# An antibody Fv at the helical face of a DUF2007 protein

Target, a DUF2007 domain-containing protein from Cyanobacteriota: MKYFVCNDQLPLAVYREVAAHLSQIDGVATDVLPQTSNTFAYTQSQVGGLEIEIADPASEASTQVEKILAYYSDRFGPWERQST

Starting antibody Fv, heavy and light variable domains: VH: EVQLQESGPSLVKPSQTLSLTCSVTGDSIDDDFWSWIRKFPGNKLEYMGYIIDKDYTSYHPSLKSRISITRDTSKNQYYLQLNSVTTEDTATYYCASFTIDVWGAGTTVTVSS VL: DIVLTQSPATLSVTPGDSVSLSCRASQSISSLLHWYQQKSHESPRLLIKYASQSFSGIPSRFSGSGSGTDFTLSINSVETEDFGMYFCQQSFNYPYTFGGGTKLEIK

Structure prediction before any mutation:
Amino acid sequence: MKYFVCNDQLPLAVYREVAAHLSQIDGVATDVLPQTSNTFAYTQSQVGGLEIEIADPASEASTQVEKILAYYSDRFGPWERQST
Amino acid sequence: EVQLQESGPSLVKPSQTLSLTCSVTGDSIDDDFWSWIRKFPGNKLEYMGYIIDKDYTSYHPSLKSRISITRDTSKNQYYLQLNSVTTEDTATYYCASFTIDVWGAGTTVTVSS
Amino acid sequence: DIVLTQSPATLSVTPGDSVSLSCRASQSISSLLHWYQQKSHESPRLLIKYASQSFSGIPSRFSGSGSGTDFTLSINSVETEDFGMYFCQQSFNYPYTFGGGTKLEIK
Repeated sequence: MKYFVCNDQLPLAVYREVAAHLSQIDGVATDVLPQTSNTFAYTQSQVGGLEIEIADPASEASTQVEKILAYYSDRFGPWERQST
Repeated sequence: EVQLQESGPSLVKPSQTLSLTCSVTGDSIDDDFWSWIRKFPGNKLEYMGYIIDKDYTSYHPSLKSRISITRDTSKNQYYLQLNSVTTEDTATYYCASFTIDVWGAGTTVTVSS
Repeated sequence: DIVLTQSPATLSVTPGDSVSLSCRASQSISSLLHWYQQKSHESPRLLIKYASQSFSGIPSRFSGSGSGTDFTLSINSVETEDFGMYFCQQSFNYPYTFGGGTKLEIK
């Protein structure tokens, strides 16, 4: 399973910290992606978010990923999500 | 206000298992993730690992074969177990929050015959 | 593992002096460097997160700067309560690592 999260209030450095935590979970891979969106009237180039890949989405890895994401959303504001 | 307090033996013999308890107050142990850190003589700090829930832990690679971190939500405690200790495991042991912004008071453990 | 090298190992200063403590990383760690203070017989205390962000309740005389590999903790007008050990810590990659520390002592 592969999906994408972003948080407008999260600095690039904190995205890398989140990625480091998530990558410690067996079966989880992450990548910090640049922004490539066509955003309305004020498009600009910056970090687009964090891509998360979970090898077995029925495993405990999915629950553990969500707990780490919740830890950071409680402190930095909500994640926006896009699944495939 | 979250407070963390370590407890356990101050002296452990080589080859034995070191067992420490962290008591958490001011927060439920379910509301955060928890870590263990140790400070060796000479001021070297080592991040030993953390626990997310009863089924998931992450450990420092050098400790992976002999460390266990567990928790008991009914007691609001989490635990460190370090097997087969040597004198090189002599250190002050700290419990801490996941991102290390809250620390316990620390407990000094000497491994000696 | 990412090695953090702190220098100098010891700083002896008079209260009122301004000082800088260095932390160097063995590779770029972006801004994922944090500073802790540990006084004798106390637990460490977080001073600065993400290289330059003061933690809640920390006196304004403490400030951090740097990114990449070179980081500095600055103490403007050292007070007698400031002496102790100072550690840097990186959260860029696991295992998380600490520097060897700088001892700030009052002359």

The site was almost entirely helical. One stretch of the target supplied A13, V14, R16, E17, A20, H21 and Q24, followed by the loop residue I25. Another supplied E60, Q64, K67, I68, Y71, R75 and F76. The light chain lay mostly against the first stretch and the heavy chain mostly against the second, with both reaching the target's H21. Antibody residues are numbered sequentially along each chain and always carry their chain name here.

All structures were computed, so every effect on binding should be read as a prediction rather than a measurement. Each mutant was made from the best design so far, called the template, and its mutations were carried forward only if it was predicted to improve on that template.

## Aromatic side chains across the interface

Heavy-chain Y56->Q was predicted to bind more loosely than the template. The tyrosine, in CDR-H2, had packed against the target's I25 and Q64 and hydrogen-bonded to the backbone of Q24 and I25. The mutant could not be placed reliably on the target, leaving its new contacts unknown. Glutamine can form hydrogen bonds but has no broad, flat face, so the loss of ring packing was a plausible cause.

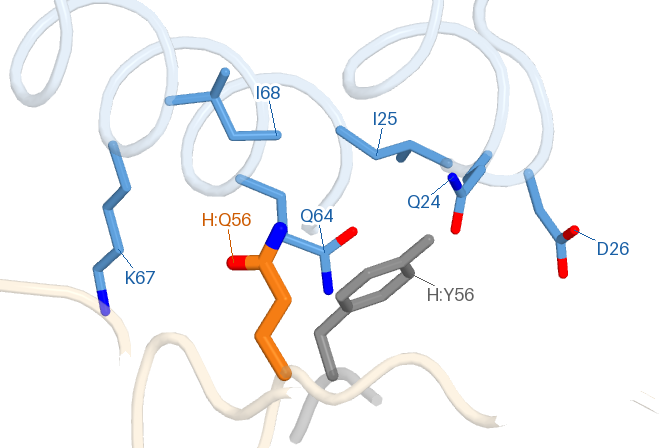
Heavy-chain Y56->Q near the target's Q24, I25 and Q64, with the old side chain gray, the new one orange and target residues blue. Dashes in these pictures mark polar contacts in a single prediction; some don't hold up in repeat predictions, and the text doesn't count them.

With heavy-chain D32->E/heavy-chain Y50->T/light-chain Y50->F in place, the binder was expected to underperform the template. Heavy-chain D32 had formed a salt bridge with the target's R75, while heavy-chain Y50 only grazed H21 and Q24. Light-chain Y50, in CDR-L2, had rested against V14, E17 and F76 and hydrogen-bonded to E17, a bond that phenylalanine's side chain cannot make. No dependable pose emerged, and the three effects could not be separated.

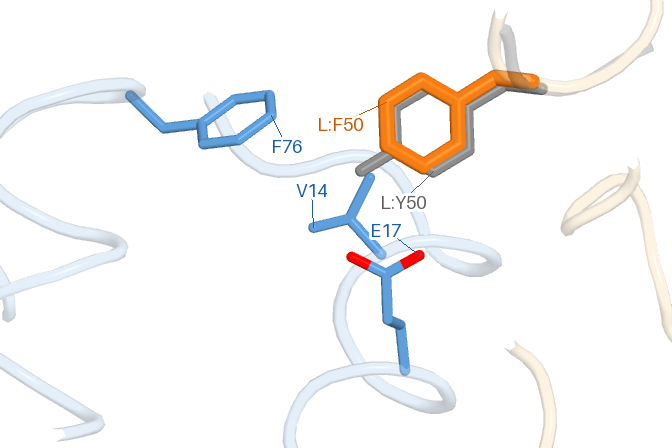
Light-chain Y50->F beside the target's V14, E17 and F76, with the mutant laid onto the template's pose.

Light-chain S31->G/Y50->G/Y96->K was predicted to reduce affinity. Light-chain S31 had been marginal, just brushing the target's A13, but both tyrosines combined packing with a hydrogen bond: light-chain Y50 at E17 and light-chain Y96 at H21. Glycine leaves no side chain to pack, and lysine replaces a ring with a flexible, charged arm. Either loss could have mattered, though the modelled binding mode was too uncertain to tell.

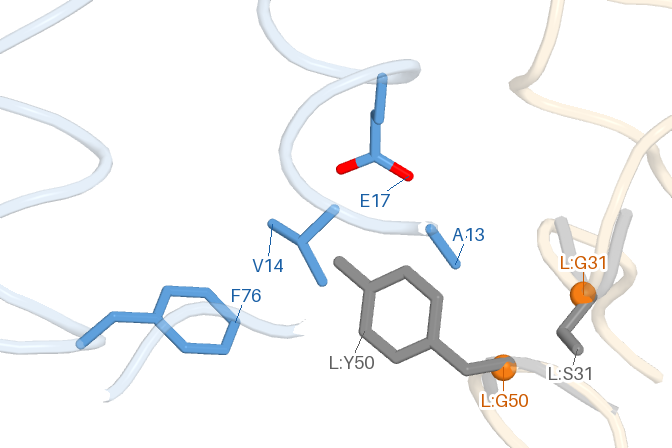
Light-chain Y50->G/S31->G overlaid on the template's pose, with the target's A13, V14, E17 and F76.

The affinity of heavy-chain Y56->N/heavy-chain T99->Y/light-chain S91->R was estimated to be lower than the template's. Besides removing the ring beside the target's I25, this mutant enlarged two small hydroxyl-bearing residues. Heavy-chain T99 had packed against and hydrogen-bonded to the target's Y71, and light-chain S91 had done likewise with E17. Arginine might seem a natural partner for that glutamate, but a space that suits serine may not hold it. Without a trustworthy pose, crowding remained a guess.

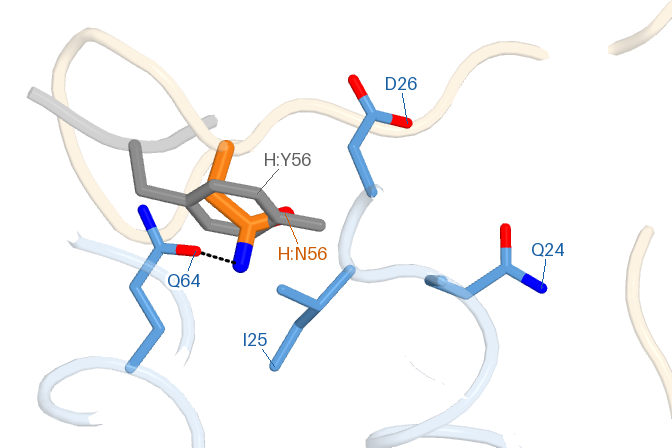
Heavy-chain Y56->N beside the target's Q24, I25, D26 and Q64.

Relative to the template, heavy-chain Y50->F/heavy-chain F98->W/light-chain L32->I weakened the predicted interaction. Heavy-chain F98, in CDR-H3, had lain against the target's H21 and Y71, and light-chain L32 against A13, R16 and E17. All three substitutions looked conservative, yet they removed a hydroxyl, widened a ring and moved a branch point. The mutant found no clear docking position, perhaps because shape mattered as well as hydrophobicity.

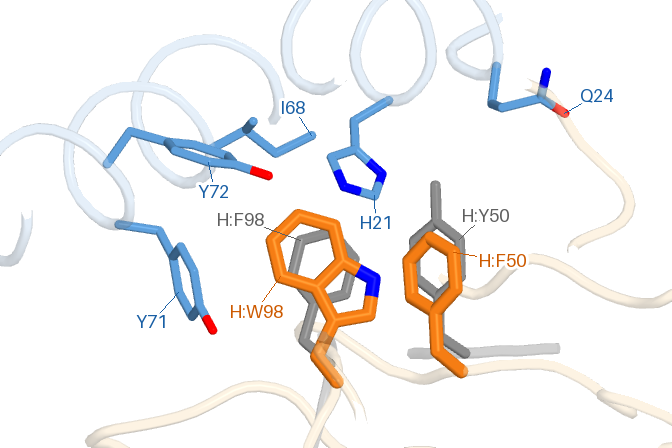
Heavy-chain F98->W/Y50->F with the target's H21, Q24, I68 and Y71.

With heavy-chain F98->N/light-chain S30->N/light-chain Y50->F, the modelled complex seemed more loosely bound. Light-chain S30 had made only glancing contact with the target's A13. The other mutations removed the ring that met H21 and Y71 and the hydroxyl that bonded to E17. Those looked the likelier costs, but the pose was again unresolved and neither was tested alone.

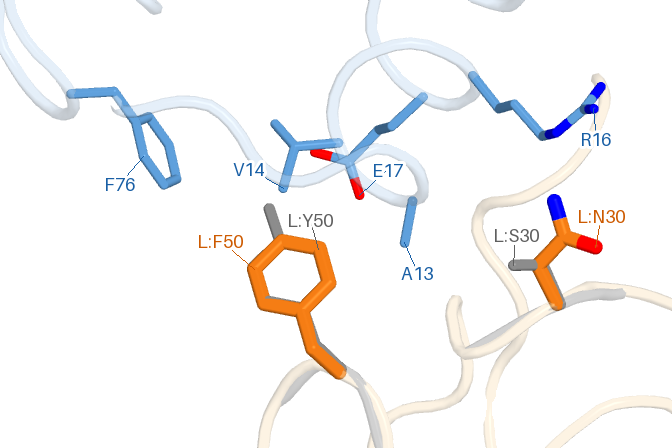
Light-chain Y50->F/S30->N superimposed on the template's pose, near the target's A13, V14, E17 and F76.

## The surface around the target's I25, I68 and Y71

Heavy-chain Y56->F was predicted to bind far more tightly, and it became the template. Phenylalanine gave up the hydrogen bonds to the target's Q24 and I25 backbone, kept the packing on I25 and Q64, and added I68, which heavy-chain F33 ceased to contact. Together with the glutamine result, this suggested that the ring was the valuable part of the tyrosine. A hydroxyl must shed water to enter an interface, and without it the ring may have settled better against the two isoleucines.

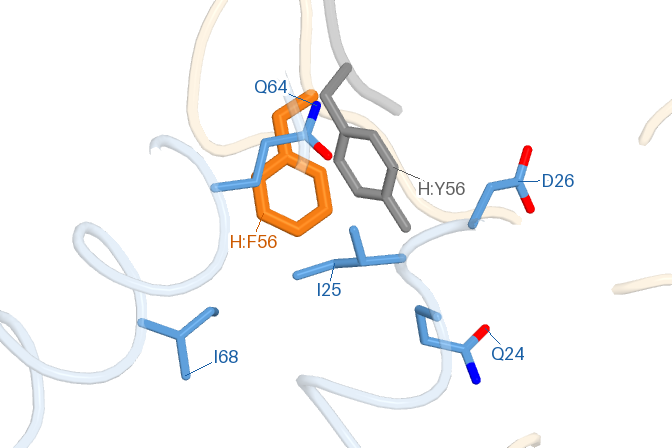
Heavy-chain Y56->F among the target's Q24, I25, Q64 and I68.

Carrying heavy-chain F33->W/heavy-chain F98->A/light-chain S30->T, the binder was expected to fall far short of the new template. Heavy-chain F33 had packed on the target's K67 and Y71; tryptophan met H21 and Y71 instead. Alanine kept no stable contact where heavy-chain F98 had met those same two residues, and light-chain T30 still only skimmed A13. The pose shifted, costing heavy-chain D53 its salt bridge to K67 and heavy-chain F56 its contact with I68. A larger ring at one position apparently could not replace a missing ring at another.

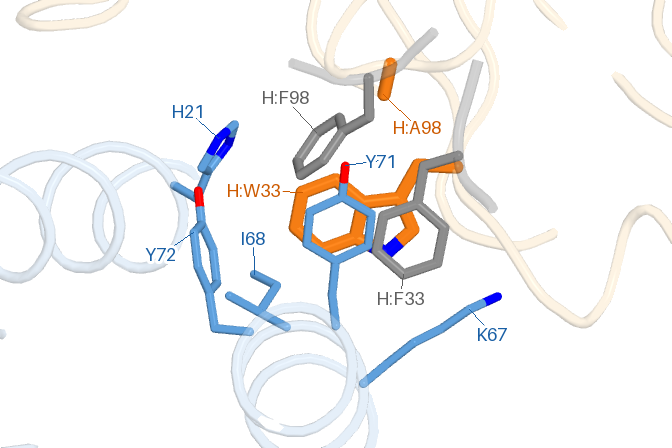
Heavy-chain F33->W/F98->A near the target's H21, K67, I68 and Y71.

Heavy-chain F56->N/light-chain S30->L/light-chain L32->M was predicted to reduce affinity sharply, and it yielded no reliable pose. A small amide replaced the ring that covered the target's I25, Q64 and I68, while both light-chain changes altered the surface facing A13. The result fitted a need for a ring at heavy-chain position 56 without isolating it.

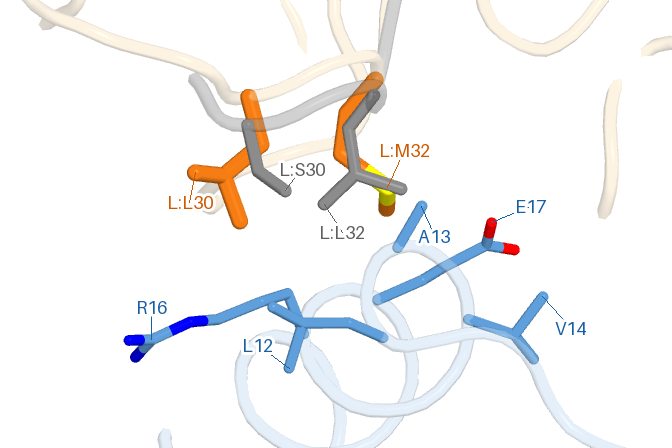
Light-chain L32->M/S30->L beside the target's A13, V14, R16 and E17.

## The helix from the target's A13 to Q24

The affinity of light-chain S30->E was estimated to be close to the template's, so it was not kept. Where serine had only brushed the target's A13, glutamate packed against R16 and formed a salt bridge with it. At the edge of an interface, water competes for both charges, which may explain why the new pair brought no clear gain.

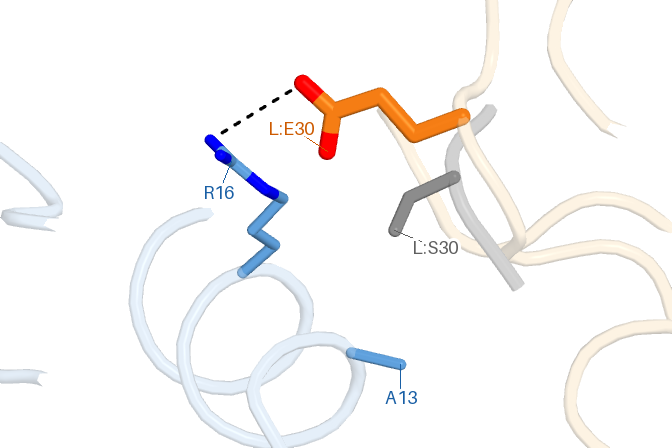
Light-chain S30->E with the target's A13 and R16.

Heavy-chain Y50->T made the predicted interaction much weaker. The tyrosine had been only in slight contact with the target's H21 and Q24, yet the mutant could not be docked with confidence. Those contacts did not explain so large a loss. The ring may have supported neighboring antibody loops, a role that contacts with the target would not reveal.

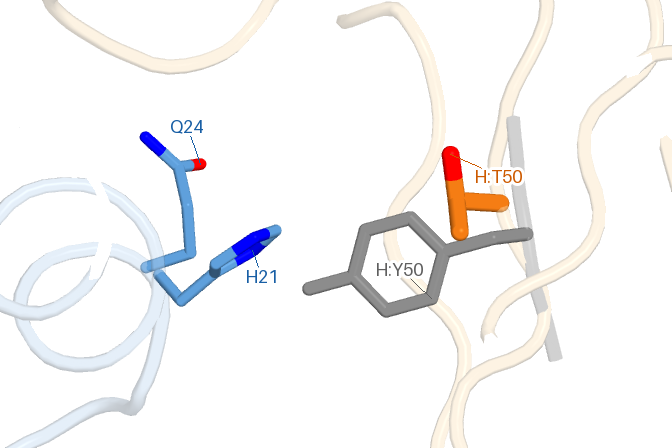
Heavy-chain Y50->T near the target's H21 and Q24.

With light-chain L32->E, the modelled complex seemed far more loosely bound. Leucine, in CDR-L1, had packed on the target's A13, R16 and E17. Glutamate retained the first two and hydrogen-bonded to the backbone of E17, but brought its negative charge close to that residue's own. Light-chain Y50 lost its packing on E17, and heavy-chain F56 traded I68 for Q24. Heavy-chain Y50 gained packing and a hydrogen bond at H21, which did not compensate. Repulsion from E17 probably contributed: an acid tolerated at light-chain position 30 was costly two residues along.

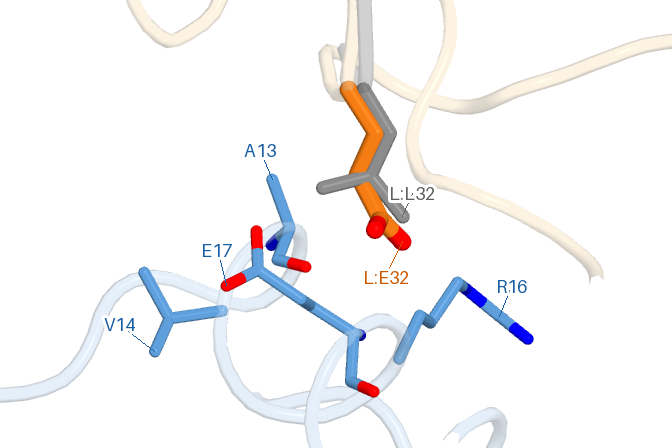
Light-chain L32->E among the target's A13, V14, R16 and E17.

## CDR-L2, CDR-L3 and the rim near the target's E60

Light-chain A51->T/F92->Y/N93->D was predicted to bind more tightly, and all three mutations entered the template. Light-chain position 51 had no lasting target contact before or after, position 92 still packed on the target's R16, and position 93 still only grazed A20. The contacts therefore did not explain the gain, and no single mutation could be credited.

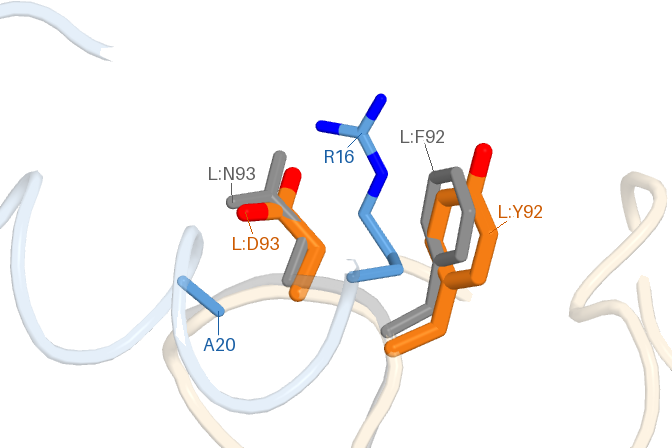
Light-chain F92->Y/N93->D beside the target's R16 and A20.

With light-chain Y50->L/S91->I/Y92->H in place, the binder was expected to underperform the template by a wide margin. Light-chain Y50 and S91 had both hydrogen-bonded to the target's E17, and neither leucine nor isoleucine has a side-chain donor. Histidine also offered a smaller ring to R16. No credible pose was obtained, but enclosing a carboxylate in hydrocarbon while removing its partners would be expected to carry a high cost.

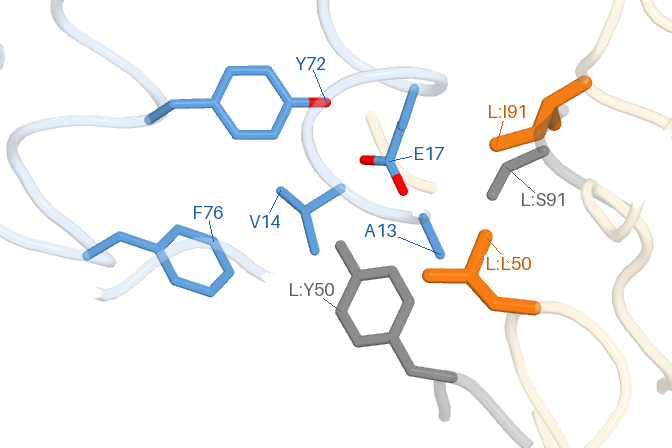
Light-chain Y50->L/S91->I with the target's A13, V14, E17 and F76.

Heavy-chain D55->R was predicted to reduce affinity. The aspartate, in CDR-H2, had sat near the like charge of the target's E60 and made a backbone hydrogen bond with Q64. Arginine packed on E60 and formed a salt bridge with it, but the Q64 bond disappeared and heavy-chain F56 lost contact with I68. Disturbing that neighboring ring may have outweighed the better charge match.

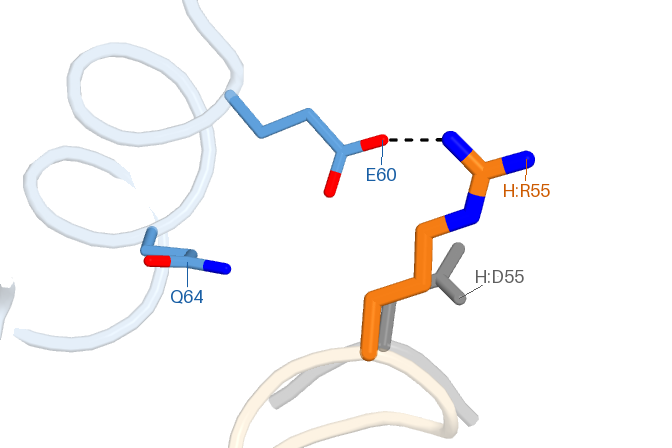
Heavy-chain D55->R near the target's E60 and Q64.

The affinity of light-chain Y94->L was estimated to be higher than the template's, and the mutation was kept. The tyrosine, in CDR-L3, had packed on the target's Q24; leucine reached both Q24 and H21. Heavy-chain Y50 also gained packing and a hydrogen bond at H21. The smaller, branched side chain may have let both chains close around the histidine, here without the losses that accompanied light-chain L32->E.

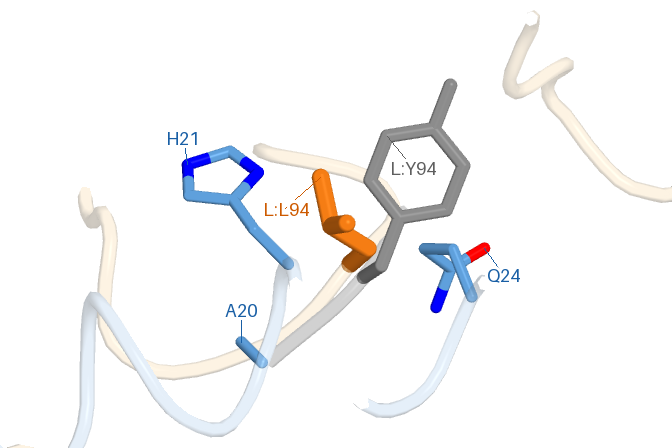
Light-chain Y94->L beside the target's A20, H21 and Q24.

On this updated template, heavy-chain D55->R made the predicted interaction neither stronger nor weaker, and it was not adopted. Arginine again gained the salt bridge to the target's E60 at the expense of the Q64 bond. This time heavy-chain F56 kept I68, and heavy-chain D101 gained a salt bridge with R75. The mutation's effect thus seemed to depend on its surroundings, but pairing with E60 gave no net benefit in either setting.

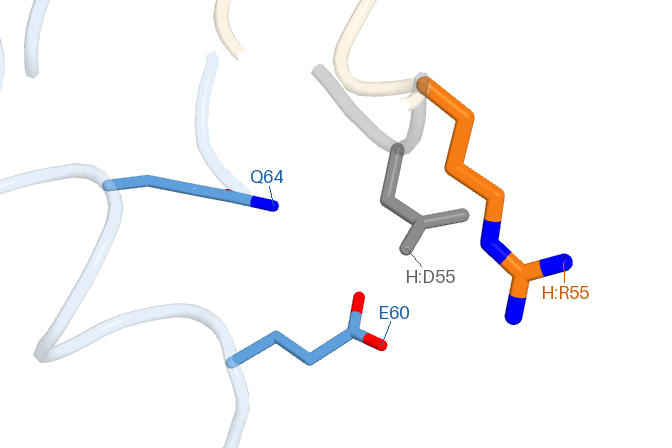
Heavy-chain D55->R on the template containing light-chain L94, with the target's E60 and Q64.

## What the target wants from a binder

The best design combined heavy-chain Y56->F with light-chain A51->T/F92->Y/N93->D/Y94->L. It had a confidently modelled interface and was predicted to bind far better than the starting antibody.

Its sequence: VH: EVQLQESGPSLVKPSQTLSLTCSVTGDSIDDDFWSWIRKFPGNKLEYMGYIIDKDFTSYHPSLKSRISITRDTSKNQYYLQLNSVTTEDTATYYCASFTIDVWGAGTTVTVSS VL: DIVLTQSPATLSVTPGDSVSLSCRASQSISSLLHWYQQKSHESPRLLIKYTSQSFSGIPSRFSGSGSGTDFTLSINSVETEDFGMYFCQQSYDLPYTFGGGTKLEIK

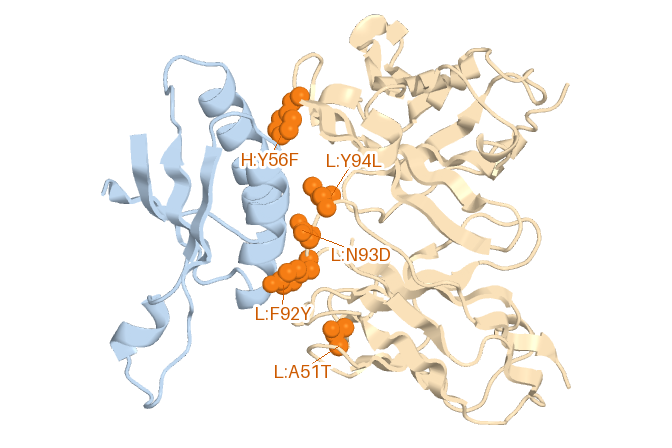
The final complex, with the target pale blue, the binder pale orange and side chains that differ from the start shown as orange spheres.

On the heavy chain, the predictions favored a nonpolar ring at position 56 against the target's I25, Q64 and I68. Heavy-chain F33, I52 and F98 covered the surface formed by K67, I68, Y71 and H21. Polar support came from heavy-chain D53 at K67, T99 at Y71 and S58 at Q24, although these were never varied alone.

Around the target's H21, the favored arrangement was light-chain L94 beside two hydrogen-bonding tyrosines, heavy-chain Y50 and light-chain Y96. At the target's E17, it was the hydroxyls of light-chain Y50 and S91 next to an uncharged light-chain L32, with light-chain Y92 resting on R16.

The predictions argued against an acid beside the target's E17, an amide at heavy-chain position 56, and threonine in place of heavy-chain Y50. More tentatively, they discouraged resizing heavy-chain F98 or stripping E17 of its donors. New salt bridges to the target's R16 or E60 brought no predicted advantage, whereas well-fitted nonpolar packing beside I68 and H21 accompanied the two gains that could be traced to single mutations.